# Fitting an antibody to a polar patch on ferredoxin

How does an antibody grip a surface with few large hydrophobic side chains? This site on ferredoxin mixes a glycine- and cysteine-rich loop, an exposed tyrosine and charges of both signs. Covering such groups strips away their water, so a binder has to offer suitable partners in return.

Target sequence: MATIKHNEKEEQVDDGSNIKAACEALGVPFGCRSGYCGTCKITILSGSENLSPLTPEEDDMGRDLQHRLACQCKISKGIVEIKIDA

Starting antibody Fv: VH: EVKLEESGGGLVQPGRSMKLSCVASGFTFSKYDMNWVRQSPEKGLEWIAQIQNEILDYETYYSDSVKGRFTISRDDSKSSVYLQMKNLRSEDMGIYYCTWESSRSTNWGQGTSVTVSS VL: DVVMTQTPLSLPVSLGDQASISCRSSQSLLFSDGINLLHWYLQKPGQSPKLLIHRASNRQSGVPDRFSGSGSGTDFTLKISRVEAEDLGVYFCSQIGKDSDTFGGGTKLELK

Predicted starting complex, target first:
Amino acid sequence: MATIKHNEKEEQVDDGSNIKAACEALGVPFGCRSGYCGTCKITILSGSENLSPLTPEEDDMGRDLQHRLACQCKISKGIVEIKIDA
Amino acid sequence: EVKLEESGGGLVQPGRSMKLSCVASGFTFSKYDMNWVRQSPEKGLEWIAQIQNEILDYETYYSDSVKGRFTISRDDSKSSVYLQMKNLRSEDMGIYYCTWESSRSTNWGQGTSVTVSS
Amino acid sequence: DVVMTQTPLSLPVSLGDQASISCRSSQSLLFSDGINLLHWYLQKPGQSPKLLIHRASNRQSGVPDRFSGSGSGTDFTLKISRVEAEDLGVYFCSQIGKDSDTFGGGTKLELK
């Protein structure tokens, strides 16, 4: 089980799974289904090495390993702490 | 260069089934969502279905007009997307396009024609 | 579902005219960072649709600068400053939504 943290709240995610549902439960907004809208922006405070590589959509949006689109991430293991950029 | 080639269309009787295929090349197929869009004289362009990429766990979306009758699927190892169409109706007639899109671009195949006739 | 309404349905022109095509959506297409998820396509006779403008105002590579897109939220416009013969065909707008995509009904740009 992997963990996403936002402030004092946590959500559990199966290893290797996308983080969309967990991030939504933590208050990350989602506007589109494909990562084109930029609504699900998050900042990775710690644990970025546990997230999947940048996607082409994230490259197009000028993202980097610390500034991700939540809908474009899988978590392999461990703990990732986020800040919501909305 | 991105290429999309649809196949599997033709003449089919109402109530029967048909499976469309689309083979893609020129991009990393597993990283992108794929769609089917149809075009008819009566309704114009209609989005039909989407299957999302591996990161989004291959989630599927359907227009209300085909829900329960059509199934979109993909095989990333063959760079292919499919549309299984069951219980075809006359209103399903048209040209079916497989489409690829990113945040900045889209590509459409040439289409495959589906004729639903008694 | 988001309804896309295009006007006019038919736009007769002479070559060299300016053309303007409107697209309205039933819901705002404006997302964060000022992104409007609205695209414009041209379909020439016998061809599949081709993307001209993505995100309301961004021309695709190879699209002449006589094409411009503008608008935000629910109201969008495609303008052609000087219509050429290769511009004739049917123009569609489209949106990408949370649950589905939708297209406008099309605008046929044709000679008078």

Residues are numbered sequentially along each chain. Antibody residues are marked heavy or light, and all others belong to the target. Each mutant is compared with the parent sequence, the best design up to that point. All structures and outcomes here are computed predictions, not measurements.

## 1. What does light G97N do?

Predicted affinity stays about level, and the parent sequence is kept. This CDR-L3 position hydrogen-bonds to target R33 through its backbone, which asparagine does as well as glycine. A bond that needs no side chain may explain the tolerance.

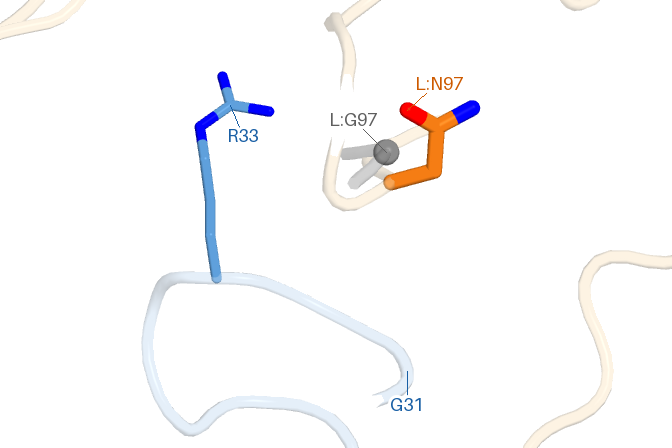
Light G97N beside target G31 and R33, with the old side chain in gray, the new one in orange and target residues in blue. Throughout, dashed lines are the polar contacts of just the one model drawn; the description keeps to bonds found in a majority of the models.

## 2. How does heavy Y32F fare?

The change is predicted to be neutral and is not adopted. Both rings rest against target P56 from CDR-H1, so the tyrosine hydroxyl seems to add little to this nonpolar contact.

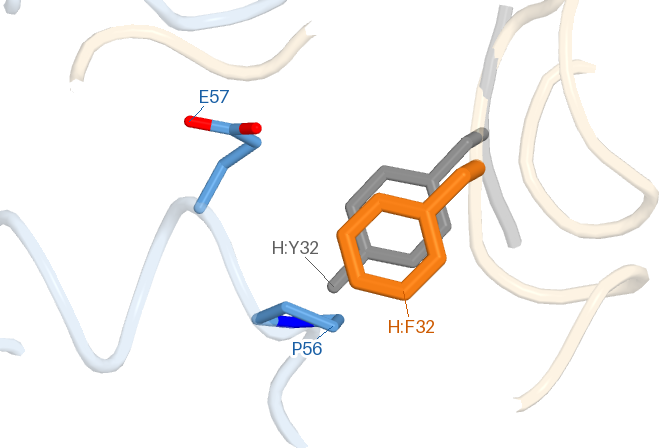
Heavy Y32F with target P56 and E57.

## 3. What follows from light I96T?

Predicted affinity rises sharply, and this mutant becomes the parent sequence. Isoleucine in CDR-L3 lies against target Y36, whereas the smaller, polar threonine only grazes C32.

The heavy chain's contacts shift too. Heavy I55 gains a backbone hydrogen bond to N18, heavy L56 meets K20 and heavy S103 trades Y36 for M61, while heavy E54 and D57 lose bonds to K74. Removing bulk near Y36 may let the whole antibody settle differently.

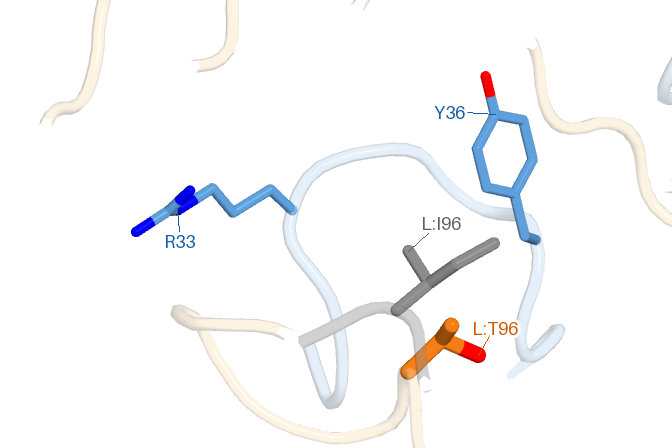
Light I96T with target R33 and Y36.

## 4. What happens with heavy S103H?

The modelled interface deteriorates badly, so serine stays. In CDR-H3 it hydrogen-bonds to target E57 through both backbone and side chain. Histidine keeps the backbone bond and lies against D60 and M61, but the side-chain bond is gone, as are CDR-H2 contacts with N18 and K20. A small hydroxyl appears to suit this acidic helix better than a ring.

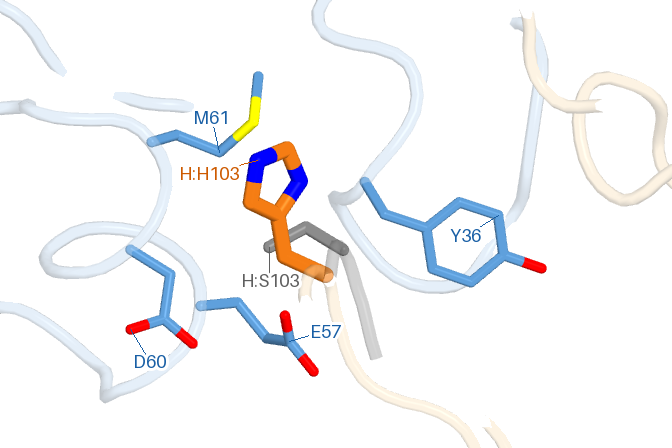
Heavy S103H with target Y36, E57, D60 and M61.

## 5. What is the effect of light S32P?

Predicted affinity hardly moves, and the parent sequence stands. Serine in CDR-L1 only brushes target T39 at this stage. Proline makes fuller contact with it, to no evident benefit.

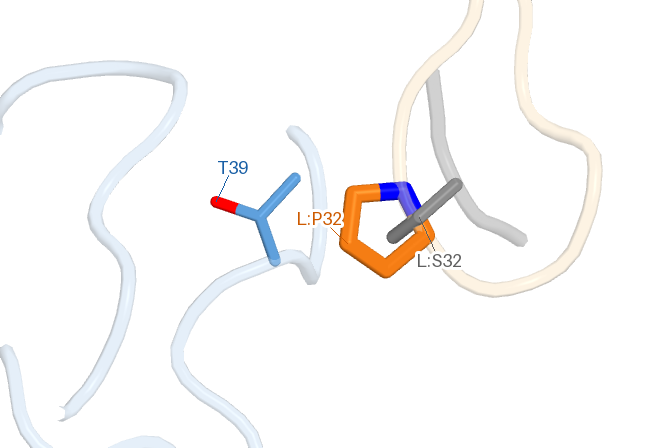
Light S32P next to target T39.

## 6. What do heavy D33P/light L37I do together?

The pair is predicted to stabilize the complex, and both changes are carried forward. Proline in CDR-H1 gives up aspartate's hydrogen bonds to target S34 and Y36 and simply rests against S34. In CDR-L1, isoleucine keeps leucine's contact with C37 and adds Y36, which light R55 now also touches.

Closer nonpolar contact around Y36 could help, as could no longer covering a carboxylate. Neither change is tested alone, so the credit cannot be divided.

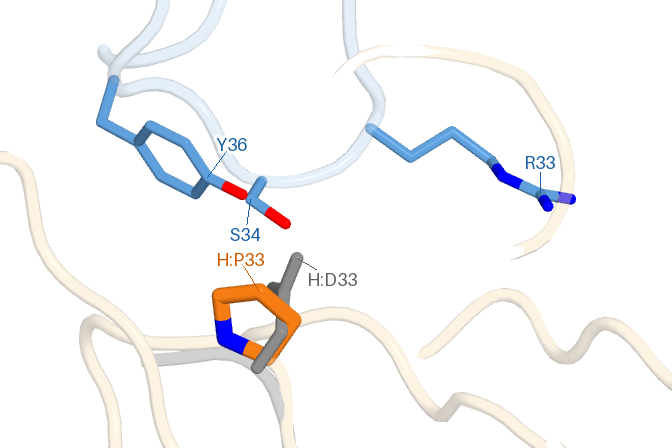
Heavy D33P with target R33, S34 and Y36.

## 7. Does heavy I55T make a difference?

It makes little difference to predicted affinity, and isoleucine is retained. Threonine preserves this CDR-H2 residue's backbone hydrogen bond to target N18 and its contacts with Q72 and K74. Both side chains are β-branched, so shape may count for more here than hydrophobicity.

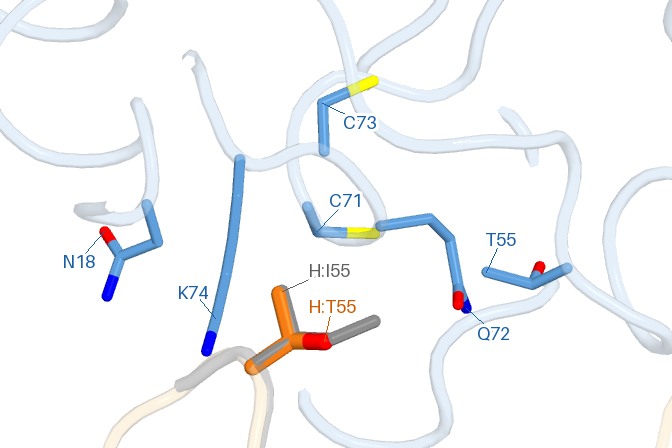
Heavy I55T among target N18, T55, C71, Q72, C73 and K74.

## 8. What comes of heavy Q52D/E101G?

The combination is predicted to be severely damaging and is dropped. In the parent sequence, heavy Q52 hydrogen-bonds to the backbone of target R33, while heavy E101 lies along Y36 and hydrogen-bonds to it. The mutant cannot be placed reliably on the target, so its contacts are unknown. Shortening both side chains may weaken the hold on this loop, but either change could be responsible.

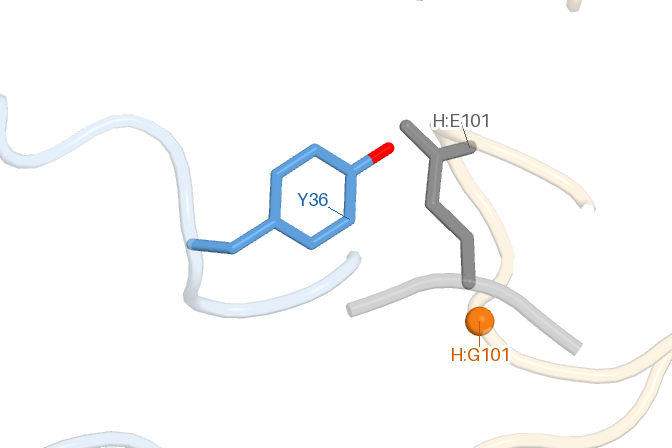
Heavy E101G near target Y36, with the mutant overlaid on the parent sequence's pose.

## 9. What about heavy Q52E?

Predicted affinity is essentially unchanged, and glutamine remains. Glutamate loses the hydrogen bond to the backbone of target R33 and forms no salt bridge with that arginine. Apparently this bond is dispensable and a negative charge acceptable here. That casts some suspicion on heavy E101G in the previous mutant, although the shorter aspartate is not cleared.

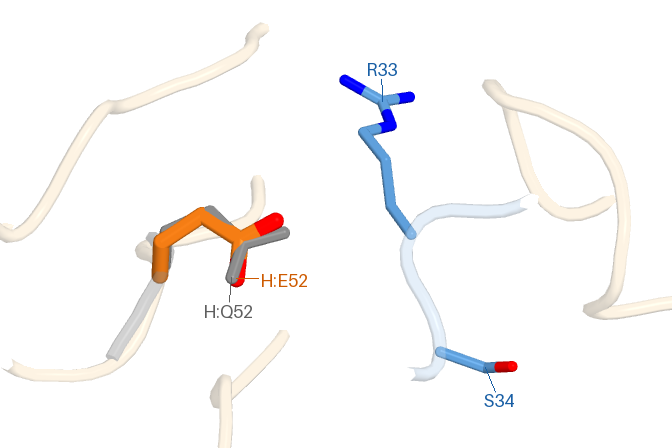
Heavy Q52E with target R33 and S34.

## 10. How does the complex respond to heavy E101Y?

Predicted affinity falls steeply, and glutamate is kept. Tyrosine in CDR-H3 still touches target Y36 but no longer hydrogen-bonds to it. Light F31 loses G31 and C37 and light R55 loses Y36, despite a new salt bridge between light D99 and R33. Together with the glycine mutant, this suggests that glutamate's size and polar tip both suit the space beside Y36.

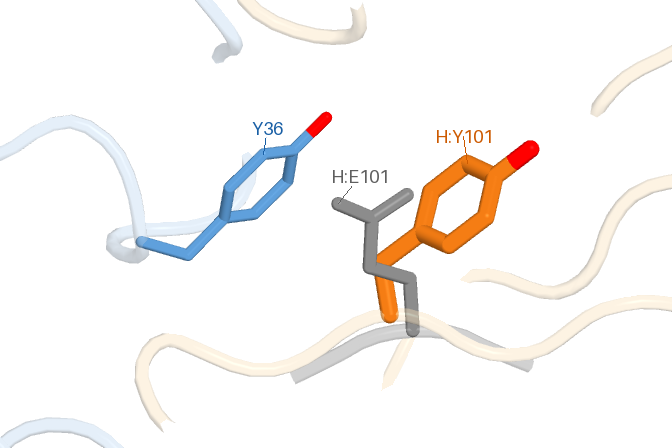
Heavy E101Y beside target Y36.

## 11. What does light F31Y bring?

The modelled interface improves, and tyrosine joins the parent sequence. Both rings lie against target G31 and C37, where glycine leaves the backbone open to a flat side chain. The hydroxyl may suit the polar surroundings, but no new bond appears and the contacts do not explain the gain.

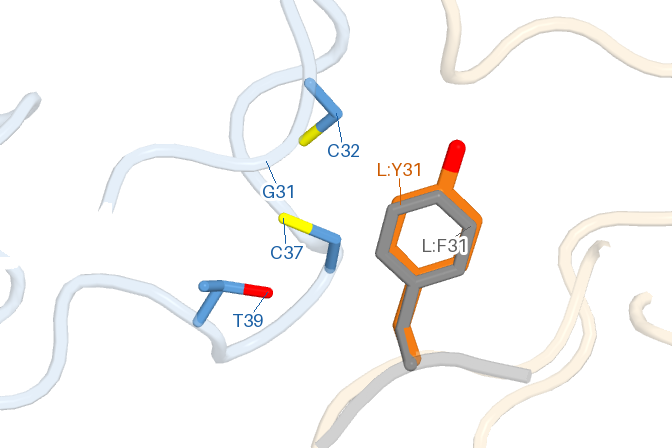
Light F31Y with target G31, C32, C37 and T39.

## 12. Where does heavy Q50H/S102I lead?

These changes are predicted to destabilize the complex greatly, and neither is kept. Heavy Q50 only skims target R33, and heavy S102 sits at the fringe of Y36 and E57. No dependable binding arrangement emerges for the mutant. Bulkier side chains might crowd these spots, though their separate effects are unknown.

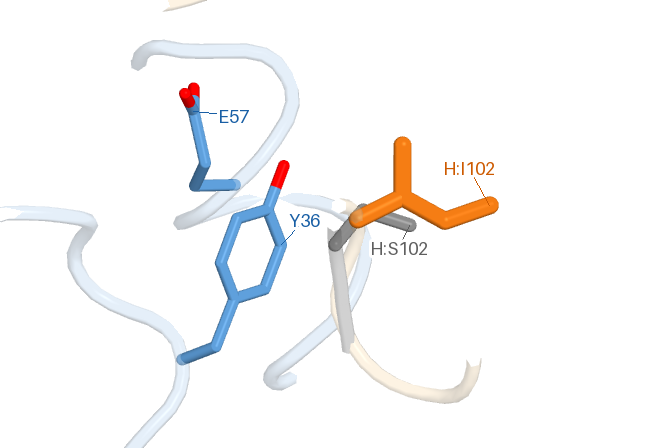
Heavy S102I near target Y36 and E57.

## 13. What is the result of heavy E54Q?

Predicted affinity drops a long way, so the change is discarded. In the current parent sequence, this CDR-H2 glutamate forms a salt bridge with target K74. Glutamine, nearly the same shape but neutral, makes only glancing contact with the lysine. The charge is the likely reason for the difference.

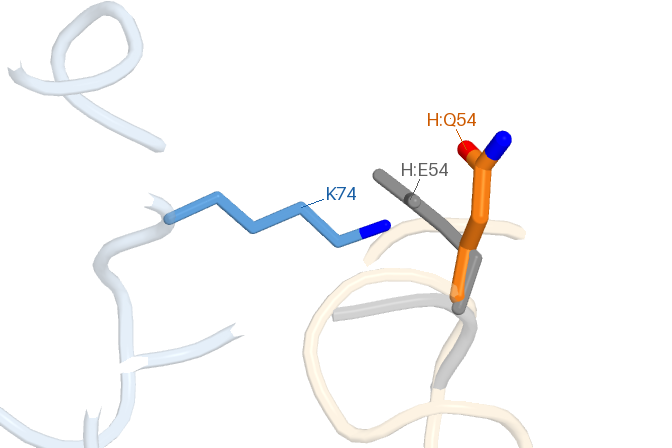
Heavy E54Q beside target K74.

## 14. How does heavy N53S turn out?

It is predicted to be highly damaging, and asparagine stays. Asparagine makes only slight contact with target Q72, and serine has no consistent partner. Elsewhere, heavy I55 leaves K74 and light H39 loses its hydrogen bond to Y36. So little direct contact suggests an indirect role, perhaps in holding CDR-H2 in shape.

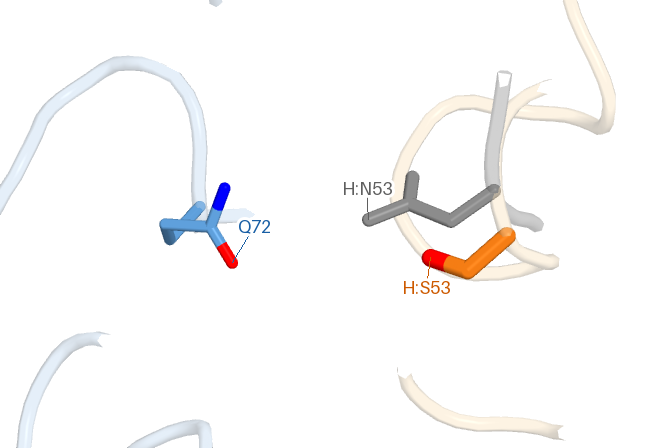
Heavy N53S near target Q72.

## 15. What happens with heavy L56T/light Y31R?

The modelled interface deteriorates markedly, and the parent sequence is retained. Heavy L56 had been resting against target N18 and K20, and light Y31 against G31 and C37. The mutant's position on the target is too uncertain to give new contacts. Threonine has less reach than leucine, and arginine swaps a ring for a flexible charge, but neither can be singled out.

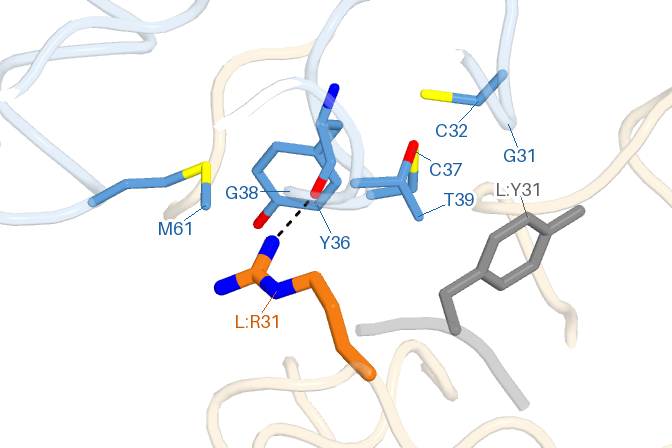
Light Y31R with target G31, C32, Y36, C37, G38, T39 and M61.

## Which design comes out ahead?

The best is mutant 11, carrying heavy D33P and light F31Y/L37I/I96T. Its predicted affinity is far above that of the starting antibody, and its interface is modelled with confidence.

Final sequence: VH: EVKLEESGGGLVQPGRSMKLSCVASGFTFSKYPMNWVRQSPEKGLEWIAQIQNEILDYETYYSDSVKGRFTISRDDSKSSVYLQMKNLRSEDMGIYYCTWESSRSTNWGQGTSVTVSS VL: DVVMTQTPLSLPVSLGDQASISCRSSQSLLYSDGINILHWYLQKPGQSPKLLIHRASNRQSGVPDRFSGSGSGTDFTLKISRVEAEDLGVYFCSQTGKDSDTFGGGTKLELK

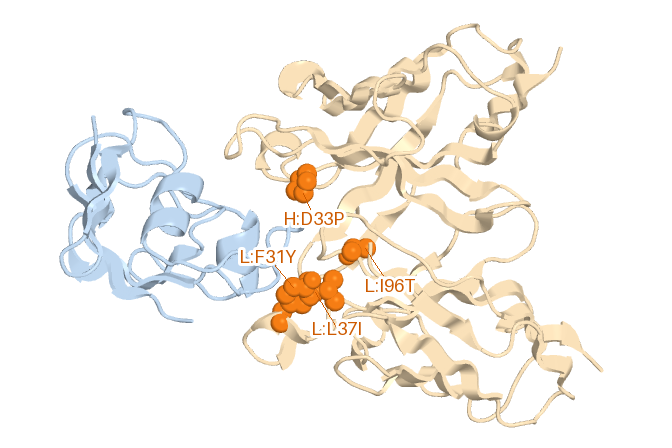
The final complex, with the target in pale blue, the antibody in pale orange and side chains that differ from the start as orange spheres.

## What does this target want from a binder?

The predictions favor a close but uncrowded fit around target Y36, with glutamate at heavy 101 and the small threonine at light 96. Light H39 hydrogen-bonds to Y36, and light I37 lies against it, favored as a pair with heavy P33. Over target G31 and C37, an aromatic ring at light 31 works, with tyrosine preferred.

Around that center, the predictions favor an acid at heavy 54 for K74, a small hydroxyl at heavy 103 for E57, and asparagine at heavy 53. The final model also pairs heavy R104 with D60 and light D33 with K41, though neither is tested. Heavy 32, 52 and 55 and light 32 and 97 tolerate the changes tried individually.

The models argue against rings at heavy 101 or 103, neutralizing heavy E54 and shortening heavy N53. They also disfavor heavy Q52D/E101G, heavy Q50H/S102I and heavy L56T/light Y31R as pairs.